A methionine on a helix, flanked by hydrophobic side chains and several acids, marks this site on a Nif11-like leader peptide family natural product from Polyangium. The binder is an antibody Fv. All structures and binding effects are computed from modelled interfaces, not measured.

Target: MSKKSVEELIGRALTDVEFRKKLLAAPEATLTAEGYEAGPEVIEAIKSANPDEVNAMAQGLESQMAQRKAAS

Starting design: VH: QVQLVQSGAEVKKPGSSVKVSCKASGYIFEIYTLHWVRQAPGQGLEWMGWIFPIIGITQYNEKFKGRVTITADKSTSTAYMELSSLRSEDTAVYYCARKGRSLDYWGQGTTVTVSS VL: DIQMTQSPSSLSASVGDRVTITCKASQNVKNYVAWYQQKPGKAPKSLISSASTLQSGVPSRFSGSGSGTDFTLTISSLQPEDFATYFCQQDLNTRFTFGQGTKVEIK

Structure prediction before any mutation:
């Protein structure tokens, strides 16, 4: 039944711009189309998310990952 | 139902460190950012930073970035804030808060007193 | 960082009065403003999110308005239990800031 984890969902939302846009615009439809089974509490957390905050968080994560690769 | 319970009051000497805990219950801890906010006596609210437990990323107020460390233990649904090199001006009530569309649930606060 | 400037810093009003508190952001924050109430000795309580969305359990006498840089919290008919300090907060980005607070005293 469940094919993908919530951790994978959140990580993808922060690293995949097109998935993030779809997810924030239409959470239930996007989760169904992408094969995620998320309970109502996860769906509510996504619906409560601030799109500009999520975009800023994603940019910060991208920078942190780039710095770690450069330093190693 | 959502509840954030913080560790007890602390009295510390200048130069030492304090670590405050915040145990969450009644929601899925790792899928919300958890924030730390402090309030000095008679003063306003000051945002210190947050952690997003599911992926372990943090953001800090630059005022504190060199002295504050925020961590989380997903297995116990507990967040921690550690403030080092304490000074008297760090005397404050320290709150944890969960972020939904706003900081919708707050801990009871932890009083940290820094005195010689 | 984005500064949030509240006015007035304090006010006194009578039960039944209409109270207005304003908050000005140093740059455009769209509608990403929240309002909090804090009573003495207690943790803050969320009242308003997204500039105008009333939080569950908050009395309908509280309302929020504004967008961009200018925001208002209104208490339509002040009650004795509304004695508190009120804070605005921007949450446009991942670096949050609070206004300095407005203390409301009831005559």
């Amino acid at each position: 039944m469940s094919k993908k984890s919530v951790e994978e969902l959140i990580g993808r939302a922060l690293t995949d711009v097109e998935f993030r846009k779809k997810l924030l615009a239409a959470p239930e439809a996007t989760l169904t189309a992408e094969g995620y089974e998320a309970g109502p509490e996860v769906i509510e957390a996504i619906k409560s998310a601030n799109p500009d905050e999520v975009n800023a968080m994603a940019q910060g994560l991208e920078s942190q990952m780039a710095q770690r690769k450069a330093a190693s | 139902q959502v509840q954030l319970v913080q560790s007890g009051a602390e009295v510390k000497k200048p130069g030492s460190s304090v670590k405050v805990s915040c145990k969450a219950s009644g929601y899925i801890f790792e899928i919300y950012t958890l924030h730390w906010v402090r309030q000095a006596p008679g003063q306003g609210l000051e945002w210190m930073g947050w952690i997003f437990p599911i992926i372990g990323i943090t953001q800090y107020n630059e005022k504190f970035k060199g002295r504050v460390t925020i961590t989380a233990d997903k297995s116990t649904s507990t967040a921690y804030m550690e403030l080092s090199s304490l000074r008297s001006e760090d005397t404050a009530v320290y709150y944890c808060a969960r972020k939904g569309r706003s900081l919708d649930y707050w801990g009871q606060g932890t009083t940290v007193t820094v005195s010689s | 960082d984005i500064q949030m400037t509240q006015s007035p810093s304090s006010l006194s009003a009578s039960v039944g009065d209409r109270v207005t508190i304003t908050c000005k952001a140093s740059q455009n924050v769209k509608n990403y403003v929240a309002w909090y109430q804090q009573k003495p000795g207690k943790a803050p309580k969320s009242l308003i999110s997204s500039a105008s969305t009333l939080q569950s359990g908050v009395p309908s006498r509280f309302s929020g308005s504004g967008s961009g840089t200018d925001f208002t919290l209104t208490i339509s008919s002040l009650q004795p239990e509304d004695f508190a300090t009120y804070f605005c907060q921007q949450d446009l980005n991942t670096r949050f800031t609070f206004g300095q607070g407005t203390k409301v005293e009831i005559k």

Numbering is sequential along each chain. Binder residues carry HC (heavy chain) or LC (light chain); unprefixed residues are the target's.

Q: Trial 1 is HC G100D+R101Y plus LC N93S. HC Gly100 grazes Ser48, HC Arg101 touches Ser48 and hydrogen-bonds to the Lys47 backbone, and LC Asn93 brushes Glu53 and Ala56. How does affinity compare with the start?

A: Predicted affinity is far lower, and no reliable pose emerges. Adding an acid while removing a cation may suit this acidic surface poorly.

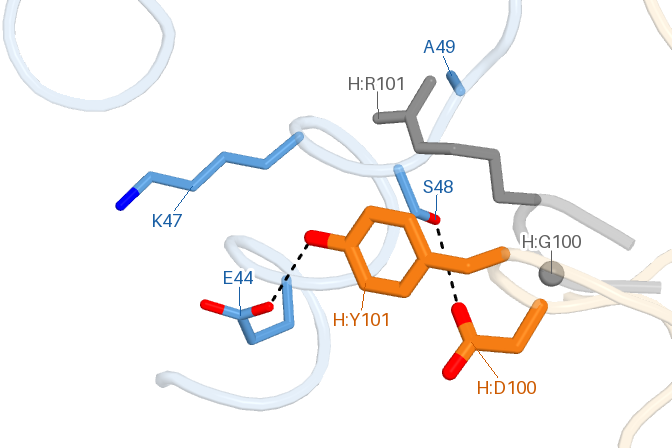
HC G100D+R101Y near Glu44, Lys47 and Ser48, with old side chains gray, new ones orange and target residues blue. Here and below, any dashes link polar atoms that lie close in one sampled model; the discussion ignores those that don't recur across predictions.

Q: Trial 2 is HC F52Y+R101T. HC Phe52 rests on Ile10, Leu14 and Met57, and HC Arg101 on Lys47 and Ser48. Does the variant bind more or less avidly?

A: Less avidly, by prediction. Tyrosine keeps the same partners, while threonine touches only Ser48. A hydroxyl in a greasy patch or the lost charge could be responsible.

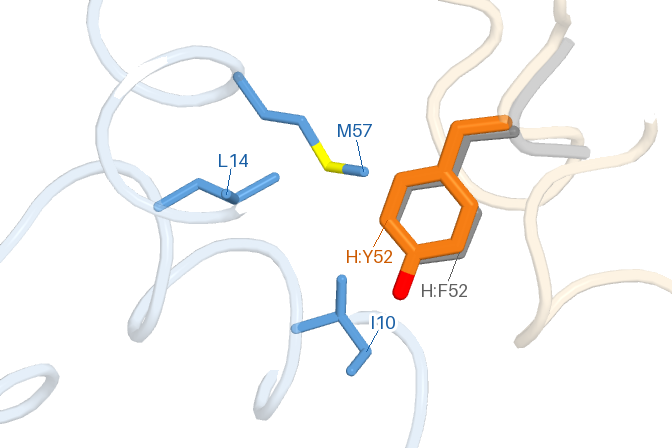
HC F52Y beside Ile10, Leu14 and Met57.

Q: Trial 3 is HC K99R plus LC T94L. HC Lys99 salt-bridges Glu53, and LC Thr94 lies against Ala56 and Met57. Does this favour binding?

A: It disfavours predicted binding. Arginine keeps the bridge and leucine adds Glu53, but HC Ile31 loses Ala45 and HC Ile55 loses Leu14. The extra bulk may shift the binder.

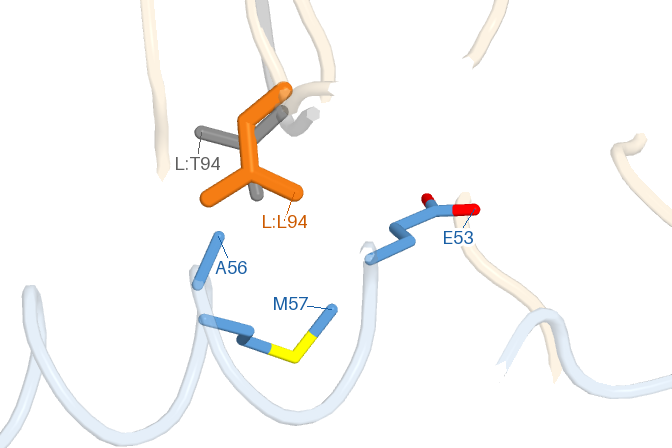
LC T94L beside Glu53, Ala56 and Met57.

Q: Trial 4 is HC Y32K+I54R. HC Tyr32 covers Ala45, and HC Ile54 meets Val6, Glu7 and Ile10. Good idea or bad?

A: Predicted binding drops. Lysine bridges to Glu44 and arginine to Glu7, yet HC Phe52 loses Ile10 and Leu14, and HC Ile55 loses Leu14. The salt bridges apparently cannot repay the hydrophobic packing.

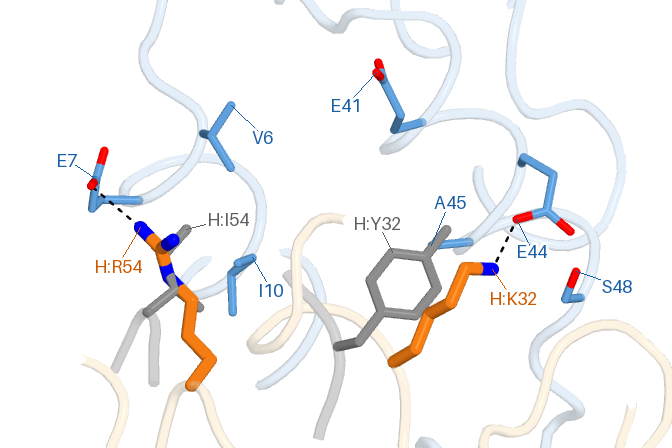
HC Y32K+I54R with Val6, Glu7, Ile10, Glu44 and Ala45.

Q: Trial 5 is HC K99E plus LC L92V. HC Lys99 pairs with Glu53, and LC Leu92 leans on Asp52. Where does the variant stand?

A: Far behind in predicted binding, with no trustworthy pose. Glutamate facing Glu53 probably repels it, though the shorter valine may contribute.

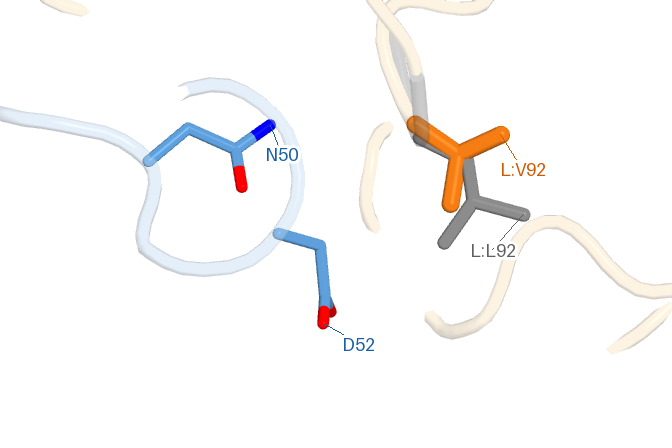
LC L92V near Asn50 and Asp52.

Q: Trial 6 is LC Y32F+F96W. LC Tyr32 packs against and hydrogen-bonds to Asn50 and Asp52, and LC Phe96 touches Glu53. Is it worth synthesizing for tighter binding?

A: No, it is expected to bind far worse. The variant loses a hydroxyl and gains bulk, but without a dependable pose the cause is unclear.

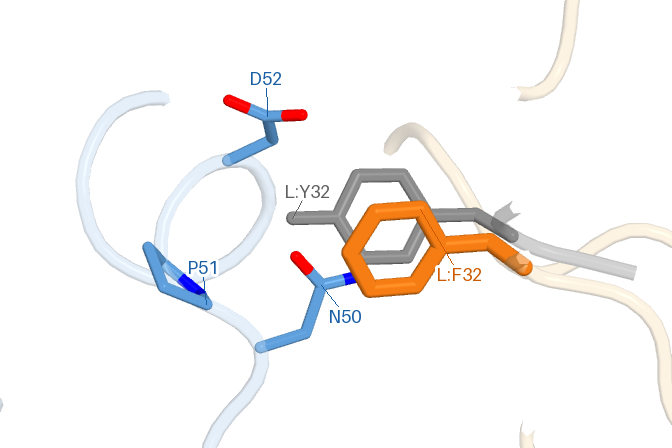
LC Y32F near Asn50, Pro51 and Asp52.

Q: Trial 7 is HC R101K plus LC F96W. HC Arg101 meets Lys47 and Ser48, and LC Phe96 meets Glu53. How does affinity compare?

A: Predicted affinity is roughly unchanged. Lysine keeps the charge and Ser48 without the backbone bond, and tryptophan keeps Glu53. Tryptophan's acceptance here suggests that LC Y32F, or its pairing with tryptophan, hurt trial 6.

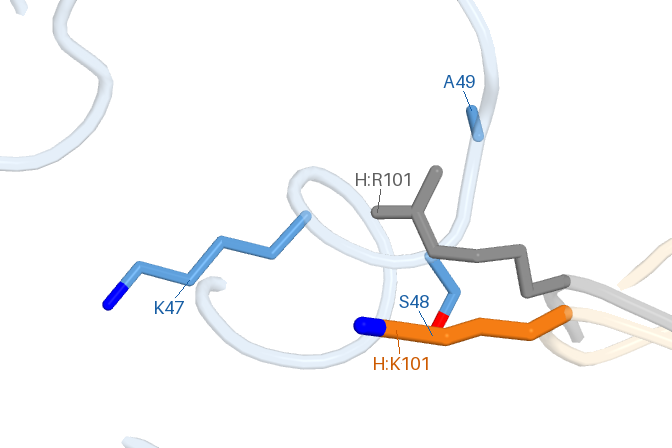
HC R101K near Lys47, Ser48 and Ala49.

Q: Trial 8 is HC I54R+I55R. HC Ile54 lies on Val6, Glu7 and Ile10, and HC Ile55 on Leu14. More or less avid?

A: Far less avid, by prediction, and no convincing complex forms. Two charges probably fit this largely nonpolar patch badly, despite Glu7.

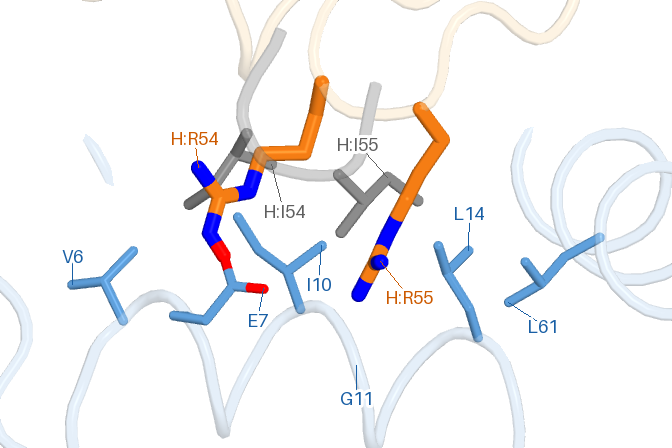
HC I54R+I55R with Val6, Glu7, Ile10 and Leu14.

Q: Trial 9 is HC I31N plus LC F96L. HC Ile31 sits against Val42 and Ala45, and LC Phe96 against Glu53. Does this favour binding?

A: It strongly disfavours predicted binding, leaving the pose uncertain. Either a polar amide on nonpolar partners or the missing ring might explain it.

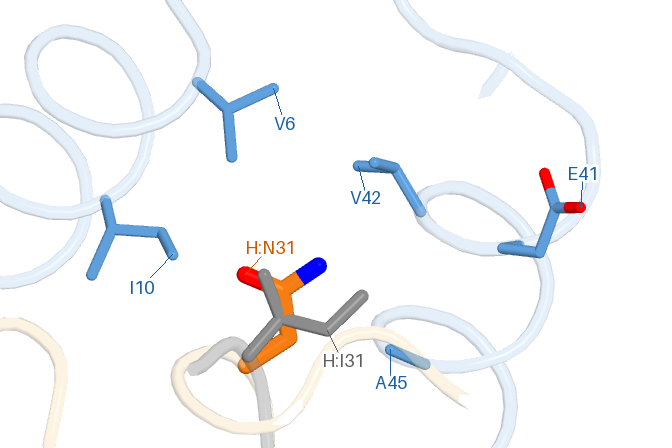
HC I31N near Ile10, Val42 and Ala45.

Q: Trial 10 is HC I28M+Y32N. HC Ile28 touches Glu41 and bonds to it through its own backbone, and HC Tyr32 covers Ala45. Good idea or bad?

A: Predicted affinity rises, making this the running best. Methionine keeps Glu41 and reaches Val42, while asparagine has no lasting partner. HC Ile31 gains Glu41 and HC Ile57 gains Leu61, though some LC packing lapses. Wider hydrophobic contact may explain the gain, but neither mutation is isolated.

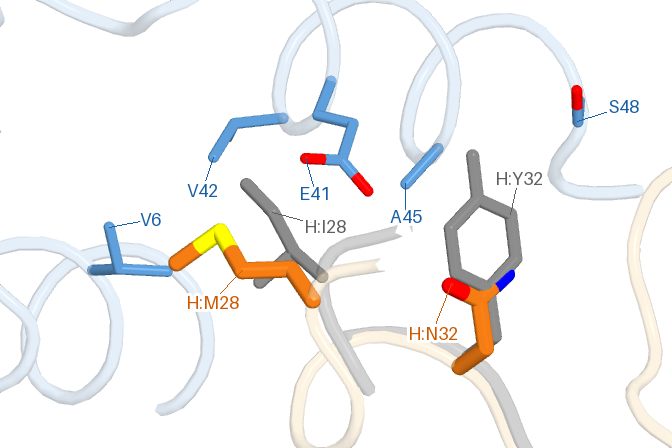
HC I28M+Y32N near Glu41, Val42 and Ala45.

Q: Trial 11 is HC F52R+R101N. HC Phe52 covers Ile10, Leu14 and Met57, and HC Arg101 now bridges to Glu44 besides meeting Lys47 and Ser48. Where does it stand?

A: Far behind the running best in predicted binding, without a credible pose. Burying arginine among hydrophobic residues is probably costly, and asparagine cannot form a salt bridge.

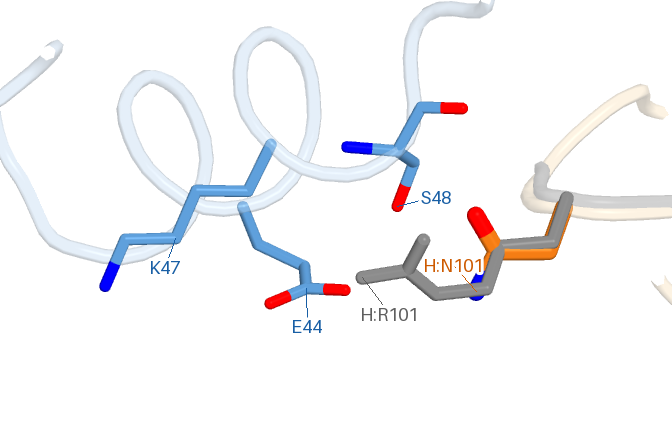
HC R101N, overlaid on the earlier design's pose, near Glu44, Lys47 and Ser48.

Q: Trial 12 is HC G56D plus LC L92Y. HC Gly56 skims Gln64 and Arg68, and LC Leu92 leans on Asp52. Is it worth making?

A: No, it is expected to bind worse. Both positions keep their partners and the LC gains a little contact elsewhere, so the contacts leave the drop unexplained.

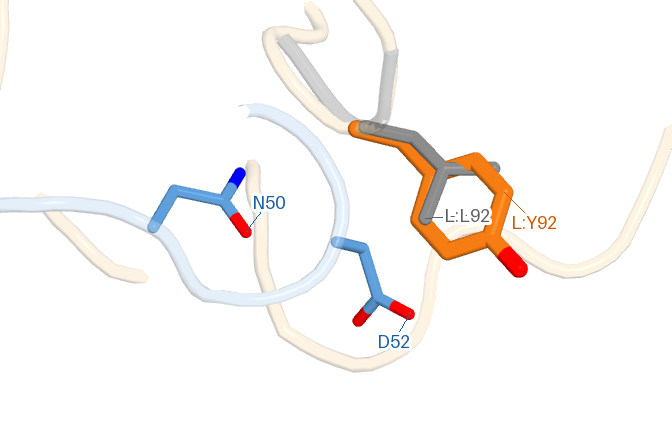
LC L92Y near Asn50 and Asp52.

Q: Trial 13 is HC I57Q+R101N. HC Ile57 spans Met57, Leu61 and Gln64, and HC Arg101 engages Glu44, Lys47 and Ser48. How does affinity compare?

A: Predicted affinity is lower. Glutamine hydrogen-bonds to the Met57 backbone and asparagine to Ser48, but their other partners are lost. The new bonds seem poor payment for hydrophobic contact and a salt bridge.

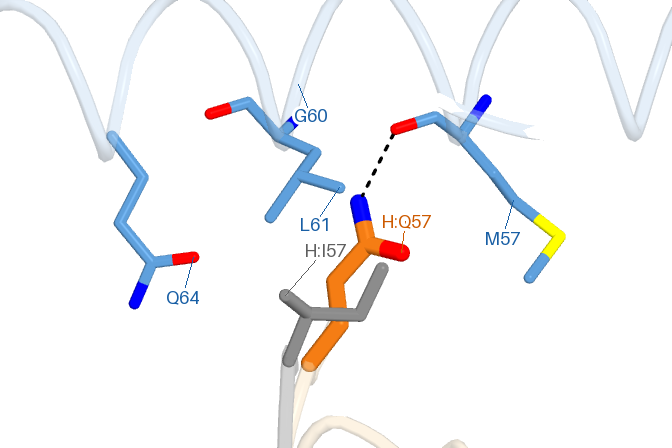
HC I57Q with Met57, Gly60, Leu61 and Gln64.

Q: Trial 14 is LC D91H+T94A. The backbone of LC Asp91 bonds to Asn50, and LC Thr94 touches Ala56 and Met57. More or less avid?

A: More avid, by prediction, and both mutations join the running best. Histidine adds another hydrogen bond to Asn50, and alanine touches Glu53 in place of the old partners. Removing an acid near Asp52 and Glu53 plausibly helps, though the credit cannot be divided.

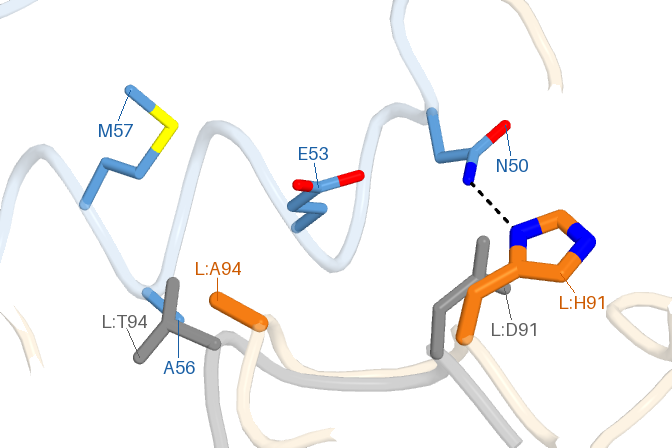
LC D91H+T94A with Asn50, Glu53, Ala56 and Met57.

Q: Trial 15 is HC N32Y+I55L. HC Asn32 has no regular partner, and HC Ile55 now meets Ile10 and Leu61. Does this favour binding?

A: It strongly disfavours predicted binding. The binder docks differently, with tyrosine on Val6 and Glu7 and leucine on Ala45 and Ala49. These contacts don't reveal why it moves.

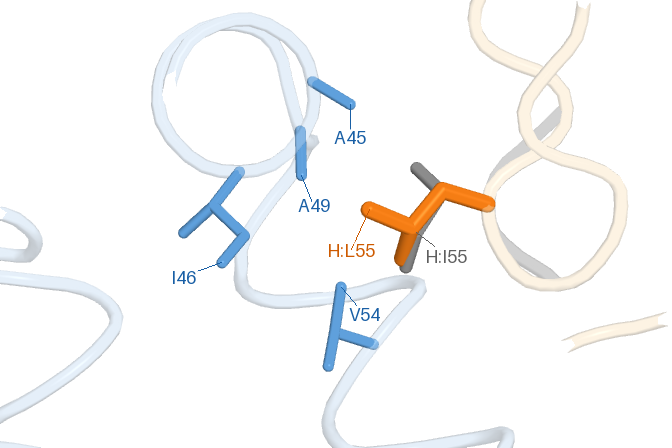
HC I55L near Ala45, Ile46, Ala49 and Val54, with the old binder overlaid on the variant's pose.

Q: Trial 16 is HC I55L+I57F plus LC Y32L. HC Ile55 meets Ile10 and Leu61, HC Ile57 meets Met57 and Leu61, and LC Tyr32 touches Asn50 and bonds to Asp52. Good idea or bad?

A: Predicted affinity rises, and all three mutations carry forward. HC Leu55 lies on Ile10 and Gly11, HC Phe57 spreads over Met57, Gly60, Leu61 and Gln64, and LC Leu32 keeps only Asn50. A flat ring may suit the space glycine leaves on the helix. Evidently HC Leu55 can be accommodated, and the LC Tyr32 hydroxyl is dispensable here.

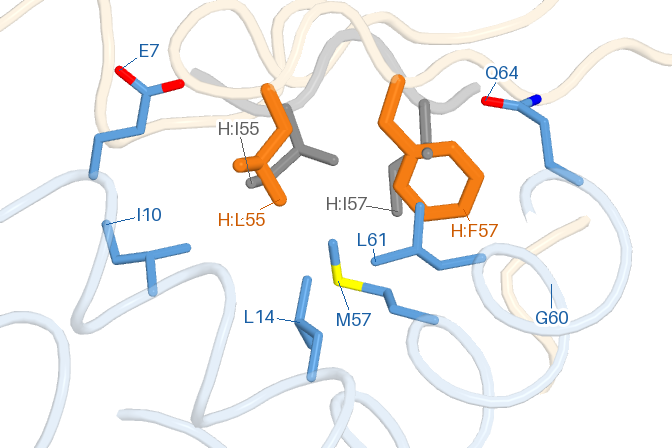
HC I55L+I57F with Ile10, Met57, Gly60, Leu61 and Gln64.

Q: Trial 17 is HC N32Y+R101K. HC Asn32 lacks a partner, and HC Arg101 now touches only Ser48. Where does it stand?

A: Level in predicted binding, so the running best stays. Tyrosine regains Ala45 and lysine keeps Ser48, while small gains and losses elsewhere may cancel. HC Tyr32 therefore need not upset the pose.

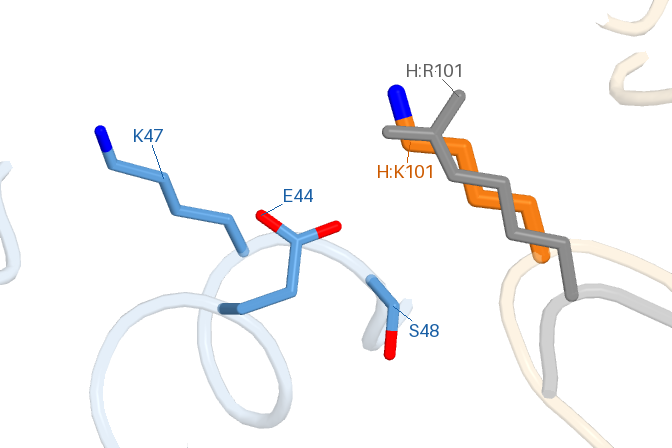
HC R101K near Glu44, Lys47 and Ser48.

The overall best comes from trial 16, carrying HC I28M+Y32N+I55L+I57F and LC Y32L+D91H+T94A. It is predicted to bind far better than the start, with a confidently modelled interface.

Final design: VH: QVQLVQSGAEVKKPGSSVKVSCKASGYMFEINTLHWVRQAPGQGLEWMGWIFPILGFTQYNEKFKGRVTITADKSTSTAYMELSSLRSEDTAVYYCARKGRSLDYWGQGTTVTVSS VL: DIQMTQSPSSLSASVGDRVTITCKASQNVKNLVAWYQQKPGKAPKSLISSASTLQSGVPSRFSGSGSGTDFTLTISSLQPEDFATYFCQQHLNARFTFGQGTKVEIK

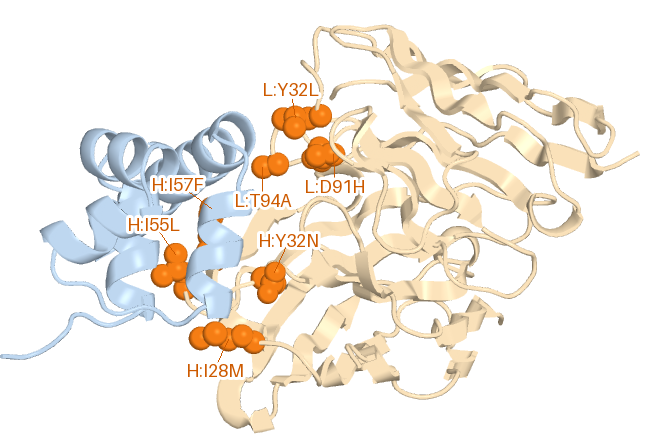
The final complex, with target pale blue, binder pale orange and side chains changed from the start as orange spheres.

Although mutations were only tested in combination, the predictions favor broad hydrophobic coverage. HC Trp50, Phe52, Ile54, Leu55 and Phe57 together cover the surface around Val6, Ile10, Leu14, Met57 and Leu61, while HC Met28 and Ile31 cover Val42. Along the acidic edge, they favor HC Lys99 against Glu53, LC Lys30 and Leu92 against Asp52, and arginine or lysine at HC 101. The best design also has a small residue at LC 94 and histidine at LC 91, now hydrogen-bonded to Glu53. They argue against adding acids near that edge, placing charged or polar groups on the hydrophobic patch, and trading packing for extra salt bridges.